Sequence changes in a minibinder against a DUF2691 family protein

The target was a DUF2691 family protein from Bacilli.

Target sequence: MKRGITFNIPNEFGRFAADILQPFPISPYTWFIGDGEAYIEFKEDTDTDLFPQNQRIIQGQELRQRLEGNPYYMIFAELKAFPGGMVTEINTYEEYLESSCELVLLIADCSYVTLYCKDPVMLEALYQQAVQCGFHRVDYVTDENDARTGLSVW

Starting binder: NEEEKEKEVEEYIEELEELEDEFDDMSLDEMEEALEEFLDEMPDDPVHYKIKRIAKRLFKKAEESSNKGQNGRVLLARFLRIYIKLLRV

Computed backbone of the complex, before any changes:
């Protein structure tokens, strides 16, 4: 059974999270933001974080504005979409399955994306979107090939 | 000038890539010492401040997360590859 997709994003500033999620409606969900390293500005004394500091929950309307706003660089990012405003802690694939979470976006080491989605029609749309964006090594994650032990980007 | 800066960055990246290759021959203690010396010797600018923080977070988070199975060799290689990517951005 297909769980998600993996692919690589370019090593550059961009709006890749918005590009990745284009088929998925960001605004209606409440989102969990994991511990990450993601920046609108990296090389200056005055950093601007992509996500609000010390905030683990963000409303989809605000998240969409941030992801579609200024370009950013993502080193580590964890985003998890919950319907109905009830955010829970999810650390494993099994916990994700048992939860109301519908999508998990993990970006690690500047480049490596893992994206889980429960709806198979949406998952296919996300796969085609990744291909359309020209991301490299777009592959499905399945019950048989998923070697991940946890939903951490660290 | 910009061309000289790019050449200096690429030369430094080549040194980092050589260091990464050396990790395959190092013991865990040797790798830990090399990392600490490397972090101590980094420039004191805004980019390297963030790189040092990311290194420390990566190792701390690996101890705390479901990725506890990663060994120090794997984590160090991840850090150097991240560092190289950051230098090229």
């Amino acid at each position: 059974m297909k769980r998600g997709i993996t692919f690589n994003i370019p090593n550059e500033f961009g709006r890749f999270a918005a590009d990745i999620l284009q088929p998925f409606p960001i605004s209606p969900y409440t989102w969990f933001i994991g511990d990450g390293e993601a920046y609108i500005e990296f090389k200056e004394d005055t950093d601007t974080d992509l996500f609000p500091q010390n905030q683990r929950i963000i409303q989809g309307q605000e998240l969409r504005q941030r992801l579609e706003g200024n370009p950013y660089y993502m080193i580590f990012a964890e985003l998890k979409a919950f319907p109905g405003g009830m955010v829970t802690e999810i650390n494993t694939y099994e916990e994700y399955l048992e939860s109301s979470c519908e999508l998990v976006l993990l970006i690690a080491d500047c480049s490596y994306v893992t994206l889980y989605c429960k709806d198979p029609v949406m998952l296919e749309a996300l796969y085609q979107q990744a291909v359309q964006c020209g991301f490299h090594r777009v592959d499905y994650v399945t019950d048989e090939n998923d070697a991940r032990t946890g939903l951490s980007v660290w | 000038n910009e061309e000289e800066k790019e050449k200096e960055v690429e030369e430094y990246i080549e040194e980092l890539e050589e260091l990464e290759d050396e990790f395959d021959d190092m013991s865990l203690d040797e790798m830990e010492e090399a990392l600490e010396e490397f972090l101590d010797e980094m420039p004191d600018d805004p980019v390297h401040y963030k790189i040092k923080r990311i290194a420390k977070r990566l190792f701390k988070k690996a101890e705390e997360s479901s990725n506890k199975g990663q060994n120090g060799r794997v984590l160090l290689a991840r850090f150097l590859r991240i560092y190289i990517k950051l230098l090229r951005v």

All structures and mutational effects described here were computed, not measured.

The first design combined E8L+K50P+I54V. Glu8 had no steady target contact, Lys50 engaged the target's Phe42 and Asp47, and Ile54 lay against its Glu37. In the computational screen, the combination was predicted to strengthen binding. Pro50 packed on the target's Tyr39 and Phe42, Val54 added its Ile75, and the binder's Tyr49 joined the interface, while Leu8 stayed clear. Compact nonpolar side chains may have suited this aromatic patch. All three mutations were carried forward.

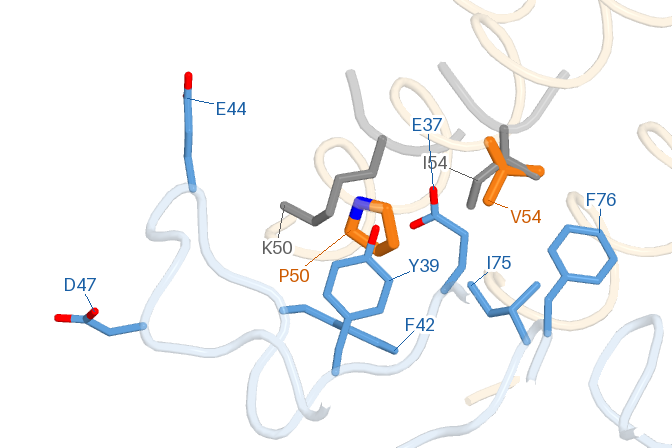
K50P and I54V near the target's Glu37, Tyr39, Phe42 and Ile75, with old side chains gray, new ones orange and target residues blue. Dashes in these pictures mark polar contacts in a single prediction; a bond that most other predictions lack is treated as absent in the text.

Next came P46L+L86I. Both original residues touched the target's Phe42, and Leu86 also met its Tyr73 and Ile75. With these mutations in place, predicted binding fell. Neither replacement reached Phe42, suggesting that this ring was left less well covered.

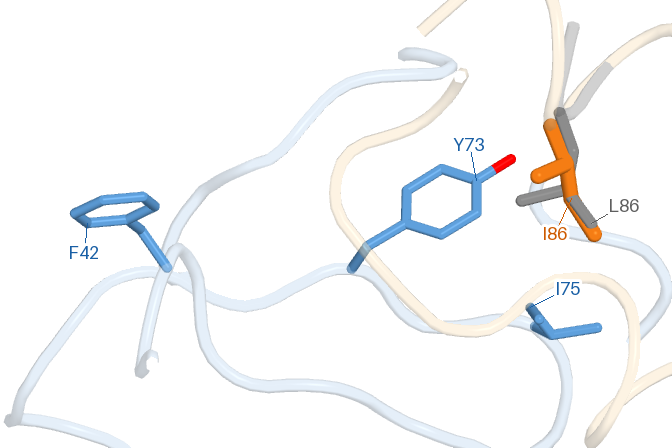
L86I beside the target's Phe42, Tyr73 and Ile75.

R78V+L86W+V89L altered Arg78, which formed a salt bridge with the target's Asp109 and hydrogen bonds to its Val153 and Trp154 backbone, along with Leu86 and Val89, which shared its Phe42 and Tyr73. Modeling suggested a large loss of affinity. Val78 only grazed Asp109, and both enlarged residues lost Phe42. Either the missing polar bonds or the poorer packing could have been responsible.

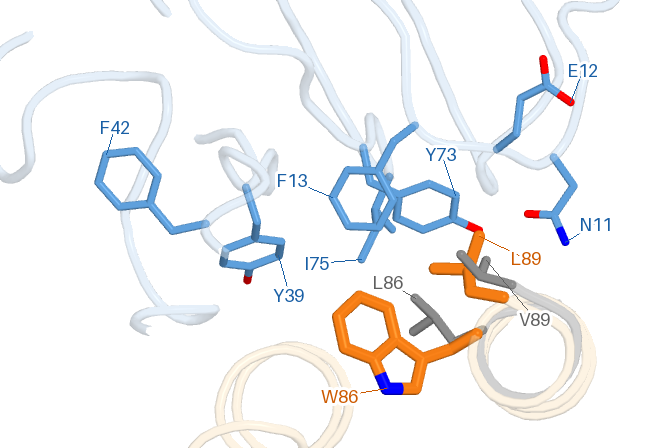
V89L and L86W among the target's Phe13, Phe42, Tyr73 and Ile75.

R57Q+R78E+K85Q replaced three basic residues. Arg57 paired with the target's Glu37 and Arg78 with its Asp109, while Lys85 hydrogen-bonded to its Asn11, Asp109, Ser111 and Tyr112. The computed verdict was a steep drop in affinity, and no reliable binding arrangement emerged. Removing positive charges and adding a negative one probably clashed with this acidic surface.

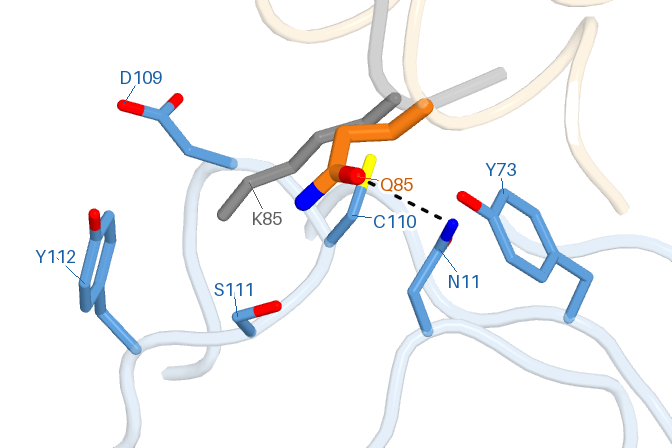
K85Q near the target's Asn11, Asp109, Ser111 and Tyr112.

In Y49M+V89Q, the outgoing Tyr49 rested on the target's Tyr39, Lys43 and Glu44, and Val89 on its Phe13, Phe42 and Tyr73. The variant was expected to bind far less avidly than the best design so far. Met49 found no steady partner. Gln89 hydrogen-bonded to Tyr39 but left both phenylalanines, and the binder's Arg53 lost its own bond to Tyr39. The individual costs could not be separated.

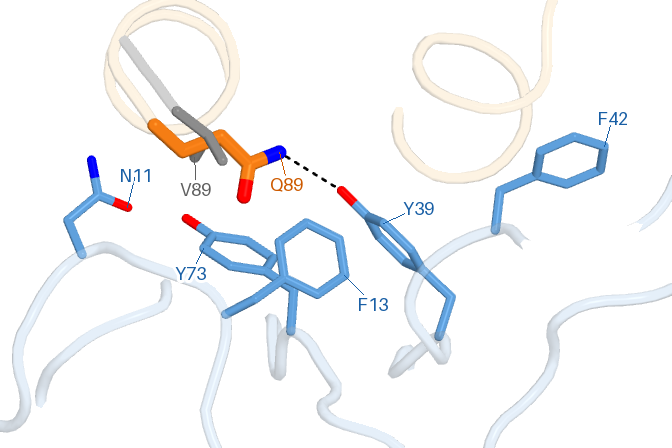
V89Q with the target's Phe13, Tyr39, Phe42 and Tyr73.

V47G+P50I+K61E changed Val47 and Pro50, both on the target's Phe42, and Lys61, on its Trp154. The screen predicted much weaker binding. The binder shifted, Gly47 and Glu61 made no lasting contact, and Ile50 kept only the target's Tyr39. Lost packing around Phe42 and an added negative charge were both plausible causes.

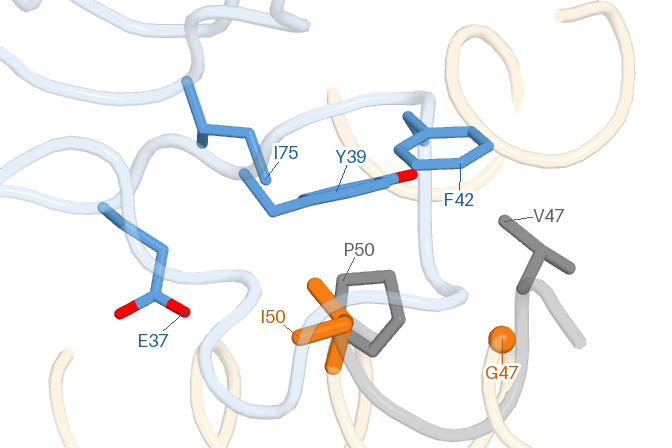
P50I and V47G near the target's Tyr39 and Phe42.

P46V+K61W again changed Pro46, on the target's Phe42, and Lys61, on its Trp154. With this pair in place, modeled binding declined. Trp61 spread across the target's Asp35, Gly36, Glu37, Phe76 and Trp154, but the binder's Val46 and Val47 were both off Phe42. The broader contact apparently did not compensate.

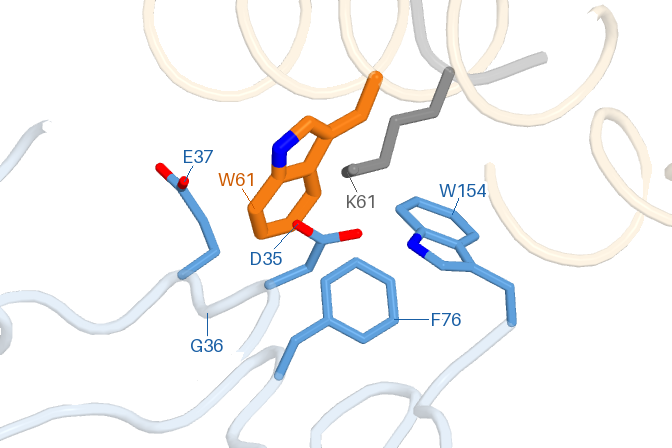
K61W by the target's Asp35, Glu37, Phe76 and Trp154, with the old binder laid onto the new pose.

P46D+R53E+R78M removed Pro46 from the target's Phe42, Arg78 from its Asp109, and Arg53, which bridged its Glu37 and Asp49 and hydrogen-bonded to its Tyr39. Modeling indicated a severe loss of affinity and could not place the binder with confidence. Glu53 would have faced two like charges, and methionine could not form a salt bridge.

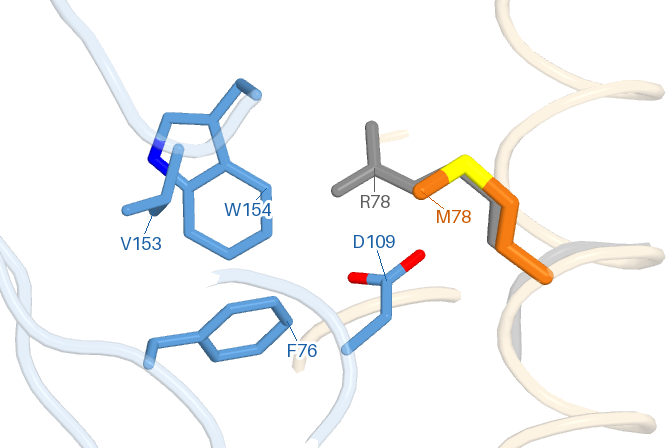
R78M near the target's Asp109, Val153 and Trp154, with the variant laid onto the earlier design's pose.

P46A+Y49S+L86V shortened Pro46 and Leu86, which flanked the target's Phe42, and Tyr49, which lay on its Tyr39, Lys43 and Glu44. The calculation pointed to lower affinity. Ala46 only brushed the target, Ser49 kept just Glu44, and Val86 lost the target's Ile75. The smaller side chains probably buried less surface.

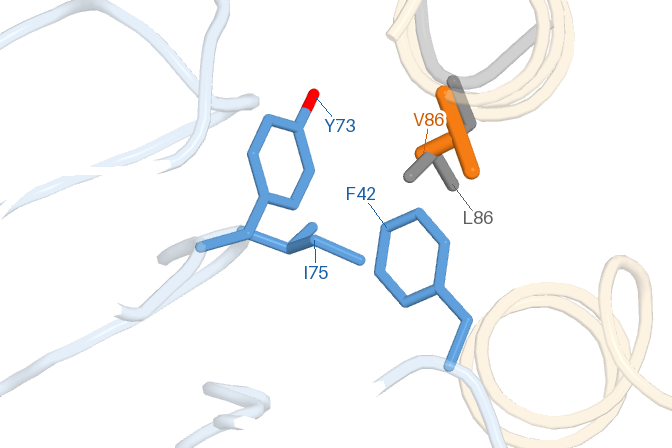
L86V beside the target's Phe42, Tyr73 and Ile75.

R57I+L86A replaced Arg57, which touched the target's Glu37 and Trp154, and Leu86, from the cluster of its Phe42, Tyr73 and Ile75. This variant was predicted to bind much less tightly than the best design so far. Ile57 kept only Trp154 and Ala86 only Tyr73, so a lost salt bridge and thinner packing likely shared the cost.

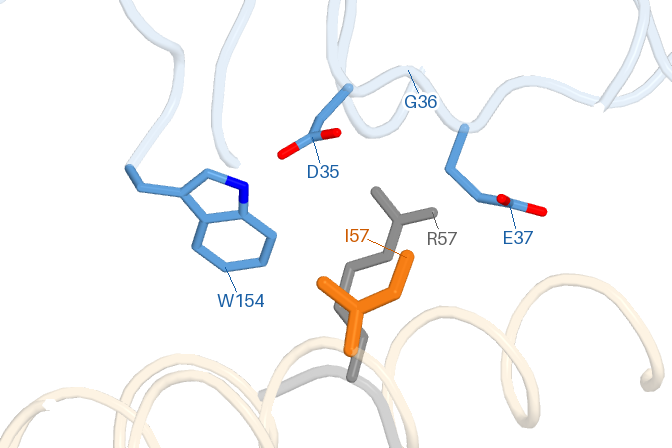
R57I near the target's Asp35, Gly36, Glu37 and Trp154.

Y12L+L58A involved Tyr12, which had no steady target contact, and Leu58, which lay against the target's Trp154. In the screen, the pair was predicted to improve binding. Ala58 still touched Trp154, and the binder's Arg57 gained a hydrogen bond to the backbone of the target's Asp35. The smaller residue may have allowed a closer fit, although Leu12, still outside the interface, could have acted through the fold. Both mutations were kept in the best design so far.

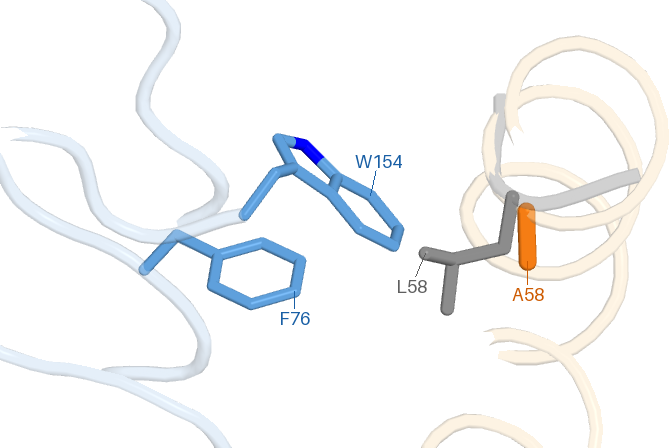
L58A beside the target's Phe76 and Trp154.

R78I+K85H changed Arg78 and Lys85, which both bonded to the target's Asp109, among other partners. With these in place, predicted binding fell sharply, and the complex had no dependable geometry. Isoleucine and the shorter, mostly neutral histidine probably could not reproduce that polar network.

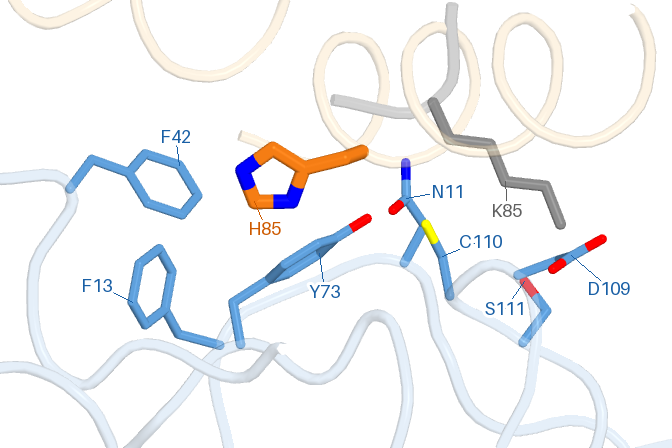
K85H near the target's Asn11, Asp109, Cys110 and Ser111, with the variant laid onto the earlier design's pose.

D21E+P50V+V89Q altered Asp21, outside the interface, Pro50, on the target's Tyr39 and Phe42, and Val89, on its Phe13, Phe42 and Tyr73. Modeling suggested that the binder retained about the same affinity, and the mutations were not adopted. Val50 held both rings, Gln89 again bonded to Tyr39, and the binder's Lys61 paired with the target's Asp35. Glutamine at 89 thus seemed tolerable here, hinting that Y49M had mattered in the earlier pairing, although Tyr49 also lost contacts in this design.

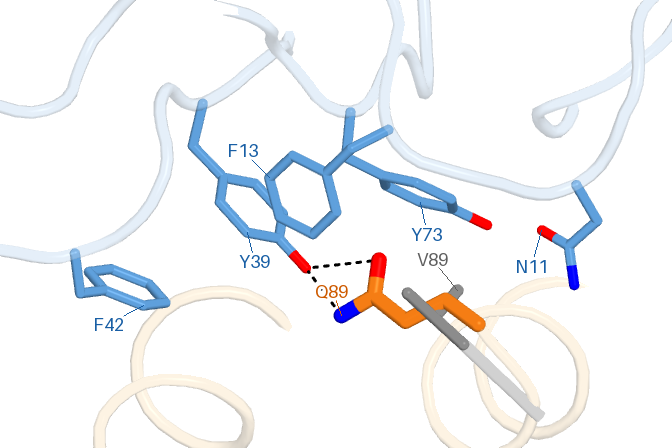
V89Q among the target's Phe13, Tyr39, Phe42 and Tyr73.

Y49K+R53V+R57Y replaced Tyr49, on the target's Tyr39, Lys43 and Glu44, and both arginines paired with its Glu37. The computed result was a major loss of affinity. Lys49 had no steady contact, Val53 scarcely reached the target, and Tyr57 kept only its Trp154. Leaving Glu37 without either salt bridge was a likely contributor.

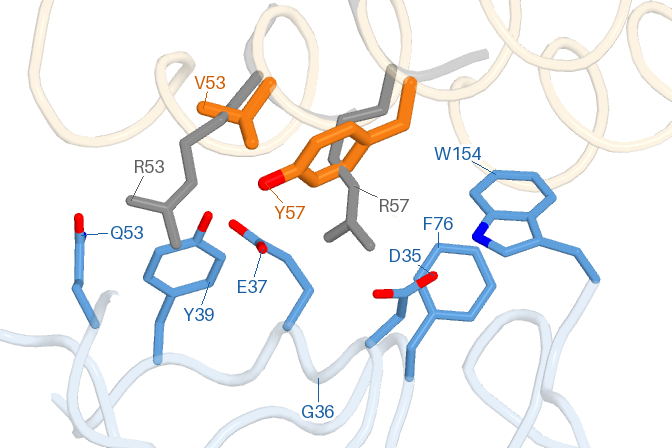
R57Y and R53V near the target's Asp35, Glu37, Tyr39 and Trp154.

R53E+I82H changed Arg53, the partner of the target's Glu37 and Asp49, and Ile82, seated among its Ile75, Phe76, Asp109 and Cys110. The variant was expected to bind far more weakly than the best design so far, and its placement was unresolved. Charge repulsion at 53 and a polar ring in a largely nonpolar site could each have explained this.

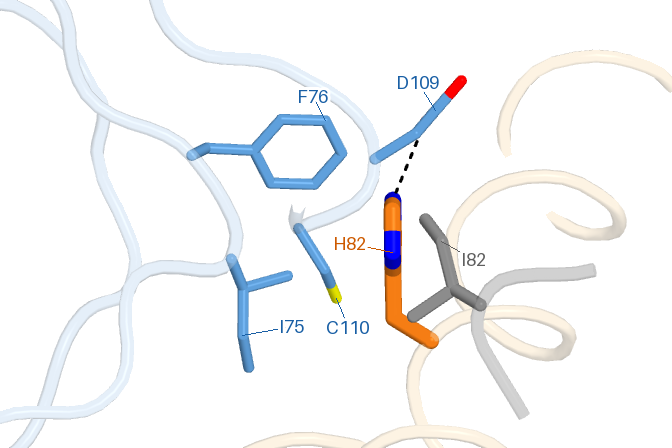
I82H among the target's Ile75, Phe76, Asp109 and Cys110.

P50Q+I82L+V89N altered Pro50 and Val89, both touching the target's Phe42, and Ile82, whose partners included its Cys110. The screen predicted greatly weakened binding. Both amides lost Phe42, Leu82 lost Cys110, and the binder's Tyr49 came off the target. Nonpolar packing had probably eroded at several points together.

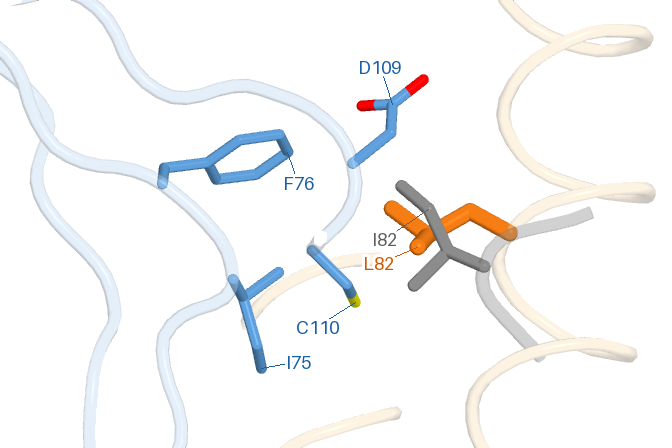
I82L among the target's Ile75, Phe76, Asp109 and Cys110.

A58L+R78K+L86N changed Ala58, on the target's Trp154, Arg78, bonded to its Asp109 and terminal backbone, and Leu86, on its Phe42, Tyr73 and Ile75. With these in place, modeled binding dropped steeply, leaving no credible docked structure. Lysine kept the charge but perhaps not arginine's hydrogen-bonding geometry. However, Asn86 put a polar group at a hydrophobic position and Leu58 reversed an adopted mutation, so the cause remained uncertain.

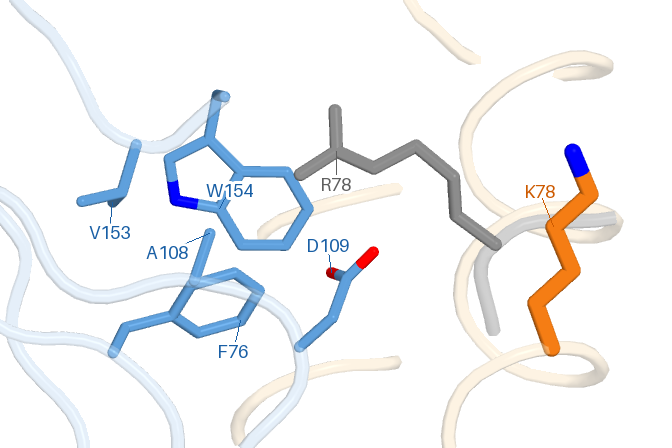
R78K near the target's Asp109, Val153 and Trp154, with the variant laid onto the earlier design's pose.

The best design overall carried E8L+Y12L+K50P+I54V+L58A. It had a confidently modeled interface and was predicted to bind far better than the starting binder.

Final binder: NEEEKEKLVEELIEELEELEDEFDDMSLDEMEEALEEFLDEMPDDPVHYPIKRVAKRAFKKAEESSNKGQNGRVLLARFLRIYIKLLRV

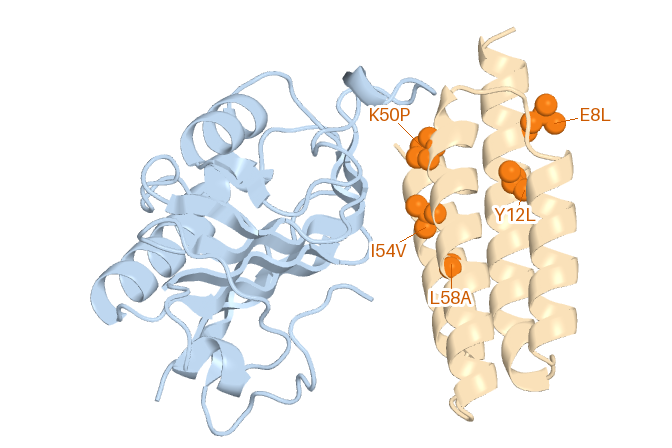
The whole final complex, with the target pale blue, the binder pale orange and side chains that differ from the start as orange spheres.

Because mutations always came in groups, the preferences at single positions remained inferences. The predictions favored long basic side chains on the binder's third and fourth helices: Arg53 and Arg57 at the target's Glu37, Arg78 at its Asp109 and terminal backbone, and Lys85 around its Asn11 and residues 109 to 112. Every design that replaced one of these fared much worse.

They also favored closely fitted nonpolar packing. The binder's Pro46, Val47, Tyr49 and Pro50 covered the region of the target's Tyr39 and Phe42, with valine apparently acceptable at 50. Its Val54 and Ala58 provided small side chains against the target's Ile75 and Trp154, while Ile82 and Leu86 lay on the patch spanning the target's Tyr73 to Phe76. Val89 touched the neighboring aromatic rings but could give way to glutamine in one setting. The predictions argued against adding acidic residues to the binding face, uncovering the target's Phe42, and changing the size, branching or polarity of the binder's Ile82 and Leu86.